# Tuning a minibinder against a CBS domain-containing protein

The surface covered by this binder, on a CBS domain-containing protein from Gammaproteobacteria, consisted of helices and neighbouring loops, with leucine, alanine and isoleucine side chains lying among charged and polar ones.

Target sequence: MKQFSLYDADRVDQLVRPAYFEQLSGDSSAMVVFTDFRVYEPLVIDGTTTAIETENMMKRSHVRLKLVIDSQGSFQGVIALDDLSNSEVIKKVAEGYNREELQVADMMRKRQDLKVFDFHELETMTVSDVLEVLRQYGHQHCLVVEREHHQIRGVISASDIARKLKMDISIQRPPKFAELYLSSLHR

The starting binder, a three-helix protein of 64 residues: MTMRELFDKYGSPEGFEEALKKTFEEKKKNGEFDPDLEFYDLDEDKFNQVLIDLYLYGDKKAKQ

A model of the two together, with the target as the first chain:
Amino acid sequence: MKQFSLYDADRVDQLVRPAYFEQLSGDSSAMVVFTDFRVYEPLVIDGTTTAIETENMMKRSHVRLKLVIDSQGSFQGVIALDDLSNSEVIKKVAEGYNREELQVADMMRKRQDLKVFDFHELETMTVSDVLEVLRQYGHQHCLVVEREHHQIRGVISASDIARKLKMDISIQRPPKFAELYLSSLHR
Amino acid sequence: MTMRELFDKYGSPEGFEEALKKTFEEKKKNGEFDPDLEFYDLDEDKFNQVLIDLYLYGDKKAKQ
């Protein structure tokens, strides 16, 4: 029988990260920045969950967006961490809601009010095209749908794209990105 | 174009930072940020918004 050992971590202090074979550019296919729900489980929440509980869960797990479903699993809308801010809650309380009873369904951006990418159109777009659409839309996240099958295929995030675009600049400076990034600009 | 390529077109880190500041001030003039917000106080999300704008239009700004 083979025996295996553990070793002291001691001087082992380097994290390996995924390699990117191509640098991302504005000319890259939009499909490379698309979070495909055939690959990644969508983050969902029931619409009857309280706003307070939801904000706590999203902050603890560092999640900025969840897809809102009803008890039958049907898509109802999206809830972003910004939708749960104190200012948004205060607006609802001013309308007569009880703060402790506010639900995700009360705070969410409803399905009928959303604009979305078409999946087949997205296949013809570049990263720059997506960024321009997101900039004009004015929201961090936008769903990607396959309209003919009534299916939500995924999501695109402006913040995720920005992080991917700036990896070449930040890889050389390991501590907090914003401080190192601005520091490298002064050299 | 990659972000590195855009960065290099400004010739220096100082040039790139100045372009970011100019983009930030334009966004403030357009009402996209609080008039009292300072460039070095930007959180990550707001900084990324400025960076995206520079990235989308930076080639034209670099030729200025």
């Amino acid at each position: 029988m083979k025996q295996f050992s553990l070793y002291d971590a001691d001087r082992v202090d380097q994290l390996v990260r995924p390699a990117y074979f191509e640098q991302l550019s504005g000319d890259s296919s939009a499909m490379v920045v698309f979070t495909d729900f055939r690959v990644y489980e969508p983050l969902v929440i029931d619409g009857t969950t309280t706003a307070i509980e939801t904000e706590n869960m999203m902050k603890r797990s560092h999640v900025r967006l969840k897809l809102v479903i009803d008890s039958q699993g049907s898509f109802q809308g999206v809830i972003a961490l910004d939708d749960l801010s104190n200012s948004e809650v205060i607006k609802k309380v001013a309308e007569g809601y009880n703060r402790e009873e506010l639900q995700v369904a009360d705070m969410m951006r409803k399905r009928q009010d959303l604009k979305v990418f078409d999946f087949h159109e997205l296949e013809t777009m570049t990263v720059s095209d997506v960024l321009e659409v997101l900039r004009q839309y004015g929201h961090q996240h936008c769903l990607v749908v396959e309209r003919e099958h009534h299916q939500i295929r995924g999501v695109i995030s402006a913040s995720d794209i920005a992080r991917k675009l700036k990896m070449d600049i930040s890889i050389q400076r390991p501590p907090k990105f914003a401080e190192l990034y601005l520091s490298s600009l002064h050299r | 174009m990659t972000m590195r390529e855009l960065f290099d077109k400004y010739g220096s880190p100082e040039g790139f930072e100045e372009a970011l500041k100019k983009t930030f001030e334009e966004k403030k003039k357009n009402g996209e940020f609080d008039p009292d917000l300072e460039f070095y106080d930007l959180d990550e999300d707001k900084f990324n918004q400025v960076l995206i704008d520079l990235y989308l239009y930076g080639d034209k700004k670099a030729k200025q």

All structures and binding effects described here were computed with a model, not measured. Each variant was compared with the template, meaning the best design up to that point. Target residues are always labelled as such, and all others belong to the binder.

1. The first variant combined Glu14 to Lys, Glu17 to Asp, Tyr55 to His and Tyr57 to Phe. Both glutamates, in helix 2, only grazed the target. In helix 3, Tyr55 lay against target Gly26, Leu131 and Leu165 and hydrogen-bonded to that glycine's backbone, while Tyr57 hydrogen-bonded to target Glu132. The predicted verdict was a severely impaired binder. No reliable binding position emerged. A smaller, more polar histidine may have suited the leucines poorly, though the replacements could not be judged separately.

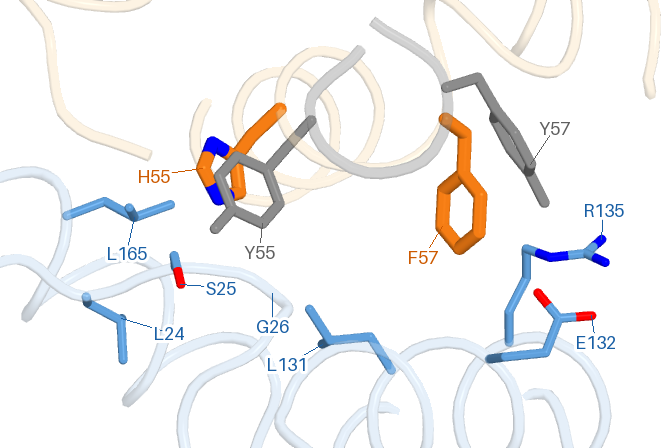
Tyr55 to His and Tyr57 to Phe near target Gly26, Leu131, Glu132 and Leu165, with old side chains gray, new ones orange and target residues blue. These views use one predicted model apiece and draw its polar contacts as dashes; the text counts only contacts that most of the models share.

2. Glu14 to Arg was paired with Leu56 to Asn. Glu14 brushed target Leu185 and His186, and Leu56, in helix 3, rested on target Leu131. Our model estimated that the pair greatly diminished binding. It could not place the binder with confidence. A polar amide facing a leucine was a plausible cause, although Arg14 may have contributed.

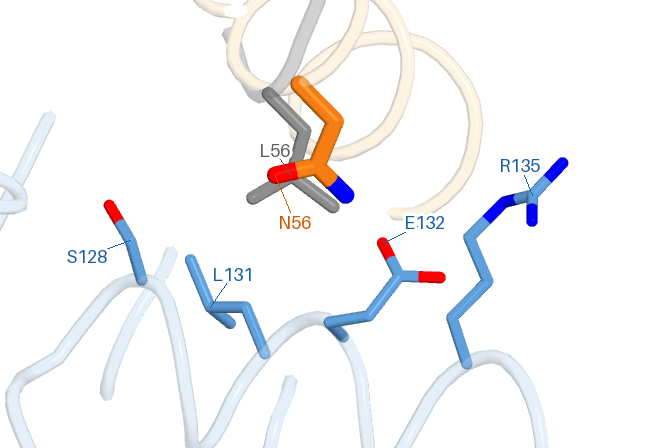
Leu56 to Asn, overlaid on the template's pose, near target Ser128, Leu131 and Glu132.

3. Asn48 to Ile and Leu56 to Phe both altered helix 3. Asn48 touched target Ala162 and hydrogen-bonded to target Lys166, while Leu56 met target Leu131. Versus the template, this variant was predicted to bind far worse. Its placement was uncertain. Isoleucine cannot make a side-chain hydrogen bond, and phenylalanine may have been too bulky; either could explain the loss.

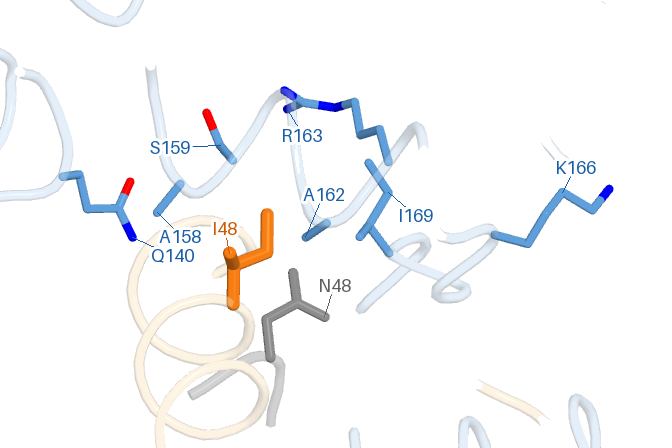
Asn48 to Ile beside target Ser159, Ala162 and Lys166.

4. Lys60 to Arg changed a helix 3 residue that had no lasting contact with the target. The computed verdict was an improved binder, which became the template. Arg60 formed a salt bridge with target Glu132, probably helped by its long reach and broad charged group. This apparently outweighed the loss of the Tyr57 hydrogen bond to the same glutamate and the approach of Asp59 to the like-charged target Asp27.

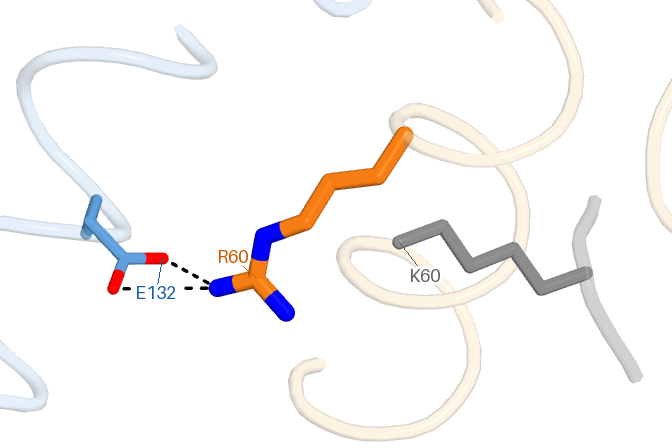
Lys60 to Arg beside target Glu132, with the earlier binder overlaid on the new pose.

5. Arg4 to Glu came with Ile52 to Val. Arg4, in helix 1, leaned on target Asp168 and Ile169, and Ile52, in helix 3, sat against target Leu131, Ala158 and Ala162. Our model estimated that these replacements diminished binding. Glu4 instead hydrogen-bonded to target Gln23, and the shorter Val52 reached only target Leu131. Lost packing at either position was the likely cost.

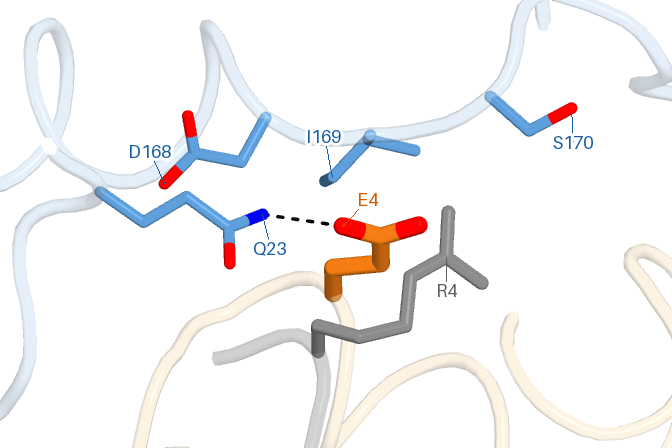
Arg4 to Glu near target Gln23, Asp168 and Ile169.

6. Thr2 to Asn altered the loop before helix 1, where threonine touched target Ser25. Against the template, predicted binding was far worse. Asn2 still touched that serine, but the binder shifted on the target. The local contacts did not explain so large a loss.

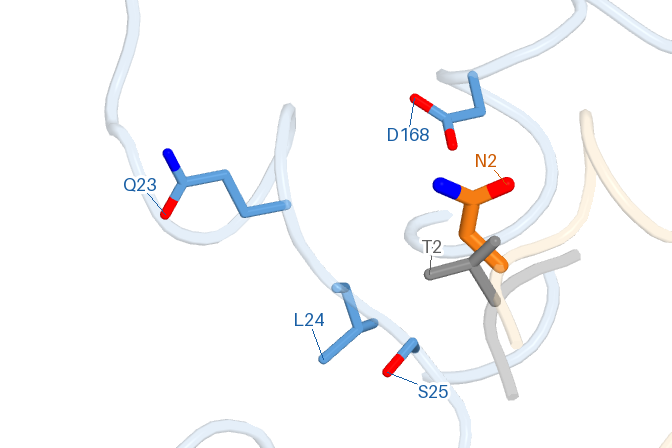
Thr2 to Asn beside target Gln23, Leu24 and Ser25.

7. Phe7 to Tyr added a hydroxyl, and Tyr55 to Phe removed one. Phe7, in helix 1, touched target Ile169, while Tyr55 lay on target Gly26, Leu131 and Leu165, hydrogen-bonded to the glycine's backbone. The modelled verdict was an improved binder, and both replacements were kept. Tyr7 stayed on target Ile169. Phe55 gave up the hydrogen bond but retained its packing and added target Ser25. Elsewhere, Thr2 gained target Gln23 and Leu24, and Phe16 gained target Ile169, although Arg4, Glu44 and Asp45 lost contacts. Closer packing may have been worth more than the lost polar interactions, but neither replacement was tested alone.

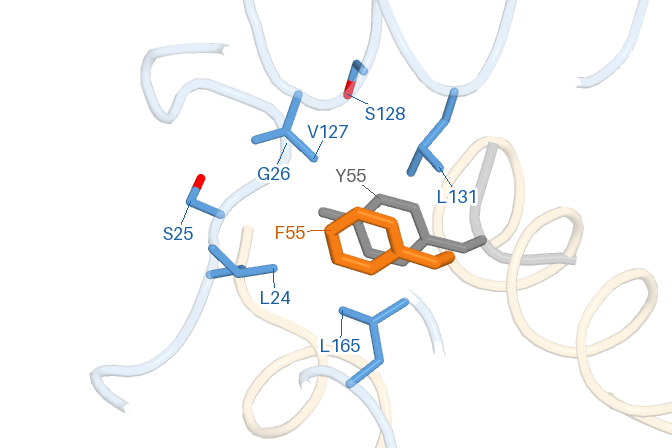
Tyr55 to Phe among target Ser25, Gly26, Leu131 and Leu165.

8. Tyr40 to Asp and Asn48 to Asp added negative charge. Tyr40, in a loop, had no stable target partner, whereas Asn48 touched target Ala162 and hydrogen-bonded to target Lys166. Our model estimated that the pair boosted binding, making this the template. Asp40 formed a salt bridge with target Lys176, and Asp48 formed one with target Lys166 while still touching the alanine. Matching the charge of either lysine, or both, probably helped.

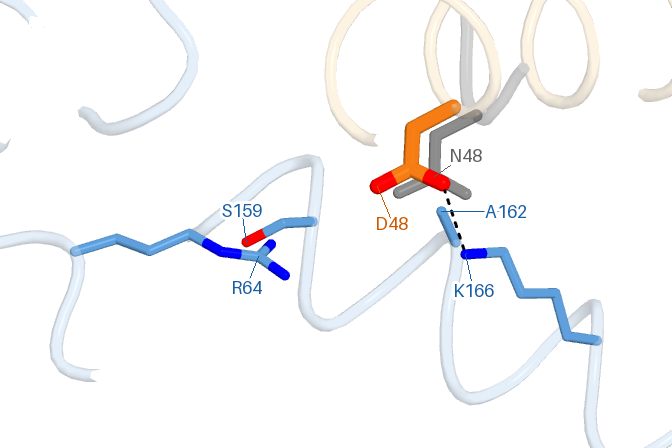
Asn48 to Asp near target Arg64, Ala162 and Lys166.

9. Lys29 to Ala accompanied Phe47 to Tyr. Lys29, in helix 2, made no persistent contact, and Phe47, in helix 3, lay against target Lys166 and Phe177. The variant was predicted to bind about as well as the template, which stayed unchanged. Ala29 found no partner, and Tyr47 kept only the lysine, suggesting that contact with target Phe177 mattered little.

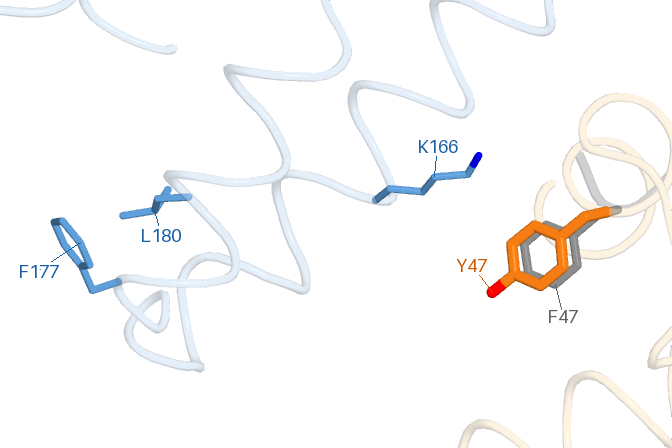
Phe47 to Tyr near target Lys166, Phe177 and Leu180.

10. This variant combined Tyr10 to Ala, Lys22 to Glu, Glu44 to Gln and Phe47 to Tyr. Tyr10 in helix 1 and Lys22 in helix 2 had no regular target partners. Glu44, in helix 3, formed salt bridges with target Arg64 and Lys166 and touched target Ser184, while Phe47 met target Lys166 and Phe177. The predicted verdict was an improved binder, and all four replacements were carried forward. Ala10 and Glu22 stayed out of contact, Gln44 only skimmed the former charged partners, and Tyr47 kept the lysine. Arg4 gained a hydrogen bond to the backbone of target Ile169, and Phe55 reached target Leu24. The replaced residues' own contacts did not explain the gain, which may have come from these adjustments elsewhere.

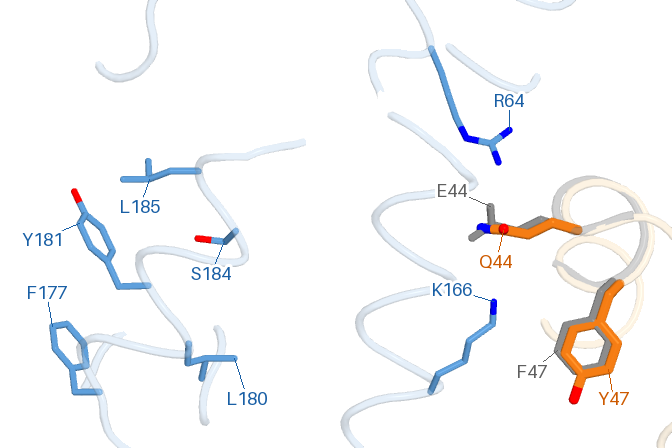
Glu44 to Gln and Phe47 to Tyr near target Arg64, Lys166, Phe177 and Ser184.

11. Helix 3 received Gln44 to Ile, Ile52 to Thr, Phe55 to Val and Leu56 to His. Gln44 scarcely met the target, while the other three all pressed on target Leu131 and its neighbours. Our model estimated that the set sharply diminished binding. No dependable complex was obtained, probably because smaller or more polar side chains covered this hydrophobic patch poorly.

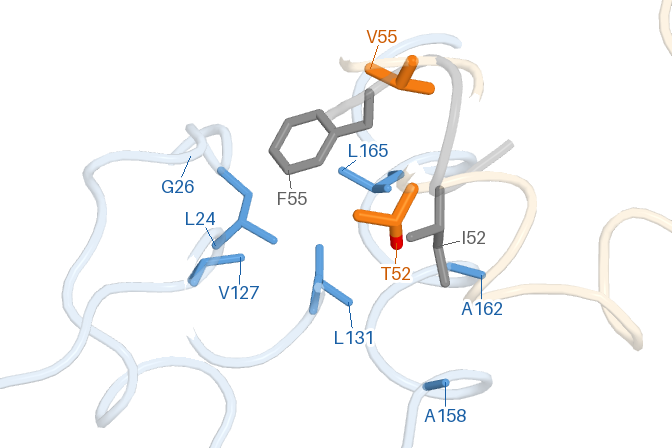
Phe55 to Val and Ile52 to Thr, overlaid on the template's pose, near target Leu131, Ala158, Ala162 and Leu165.

12. Phe55 to Leu was made alone. The ring had spanned target Leu24, Ser25, Gly26, Leu131 and Leu165. Versus the template, the variant was expected to bind far worse. The model found no convincing placement. Since leucine is also hydrophobic, the site seemed to need the size and flat face of a six-membered aromatic ring.

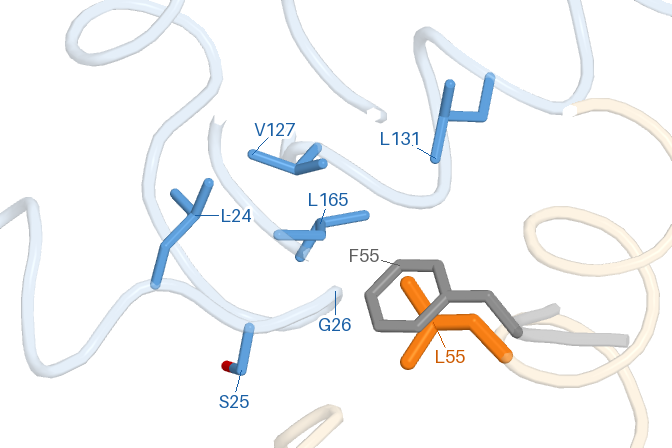
Phe55 to Leu among target Leu24, Gly26, Leu131 and Leu165.

13. Met3 to Leu was combined with Tyr57 to Glu. Met3, in helix 1, rested on target Leu165 and Ile169, and Tyr57 both touched and hydrogen-bonded to target Glu132. The computed verdict was an impaired binder. Leu3 kept those partners and added target Lys166, but Glu57 lost contact, perhaps repelled by the target glutamate. The binder also moved, costing Thr2 and Arg4 some contacts while Met1 and Asp59 made new ones. Either replacement could have caused the shift.

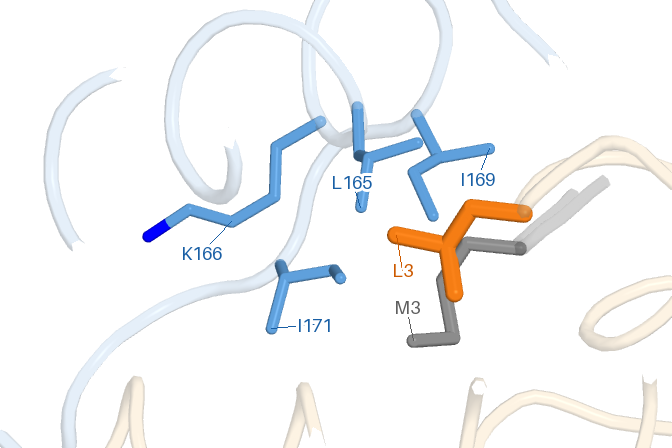
Met3 to Leu beside target Leu165, Lys166 and Ile169.

14. Phe16 to Leu came with Leu56 to Asp. Phe16, in helix 2, touched target Ile169, and Leu56 lay on target Ser128 and Leu131. Our model estimated that binding fell steeply. The binder had no well-defined position. Burying a carboxylate against leucine was a likely penalty, though losing the Phe16 ring may also have mattered.

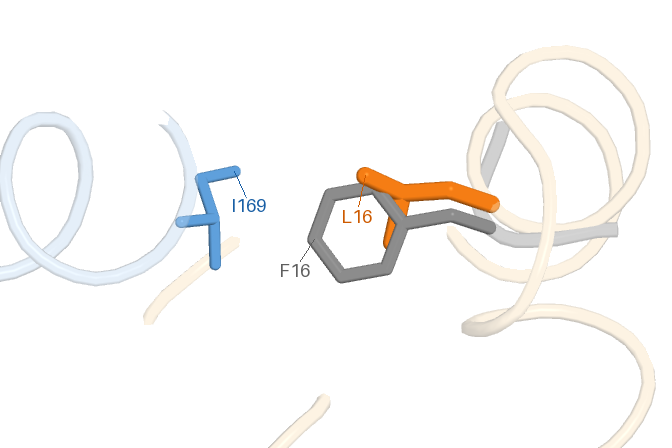
Phe16 to Leu, overlaid on the template's pose, beside target Ile169.

15. Lys27 to Val was paired with Asp45 to Glu. Lys27, in helix 2, sat near the like-charged target Arg135. Asp45, in helix 3, formed a salt bridge with target Arg64 while lying close to target Asp82. Relative to the template, predicted binding was far worse. Val27 made no lasting contact, and Glu45 lost the bridge but remained near the target aspartate. The binder shifted, and Tyr47 left target Lys166. The longer acid may have fitted badly here, although its effect was not isolated.

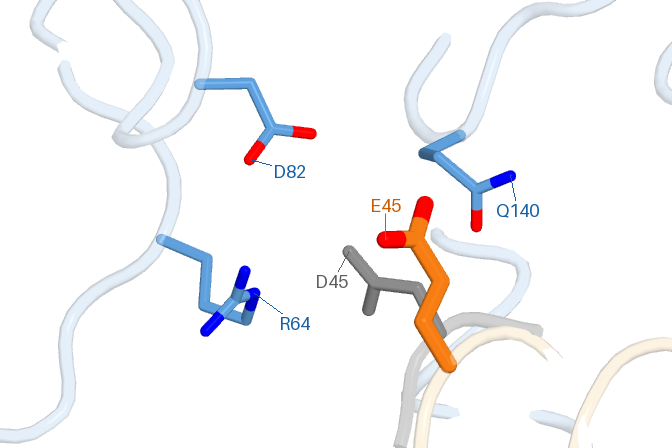
Asp45 to Glu near target Arg64, Asp82 and Gln140.

The best design was variant 10, predicted to bind far better than the starting binder. It carried Phe7 to Tyr, Tyr10 to Ala, Lys22 to Glu, Tyr40 to Asp, Glu44 to Gln, Phe47 to Tyr, Asn48 to Asp, Tyr55 to Phe and Lys60 to Arg. Its complex was modelled with confidence, though the salt bridges seen earlier for Asp40 and Arg60 were not among its contacts.

Final sequence: MTMRELYDKAGSPEGFEEALKETFEEKKKNGEFDPDLEFDDLDQDKYDQVLIDLFLYGDRKAKQ

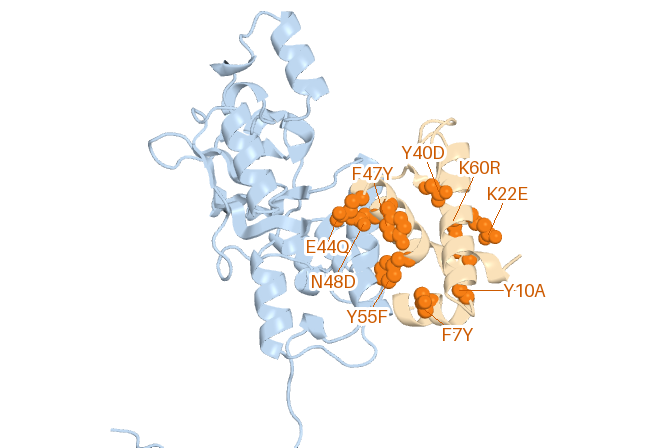
The whole final complex, with the target pale blue, the binder pale orange and side chains that differ from the start as orange spheres.

For this target, the predictions favored a hydrophobic face on helix 3 over target Leu131, Ala162 and Leu165: isoleucine at binder position 52, a phenyl ring at 55 and leucine at 56. Alongside it, they favored Thr2 against the target loop from Gln23 to Ser25, with Met3, Arg4, Tyr7 and Phe16 gathered around target Ile169. At the polar rim, the preferred design set short acids against basic residues, pairing Asp45, Asp48 and Asp53 with target Arg64, Lys166 and Arg135 respectively, and offered target Glu132 a hydrogen-bond donor in Tyr57.

The clearest replacements to avoid were leucine at 55 and asparagine at 2, each of which sharply lowered predicted binding on its own. With less certainty, because they came in combinations, the predictions also argued against smaller or polar residues at 52 and 55, polar or bulkier ones at 56, isoleucine at 48, and glutamate at 4, 45 or 57.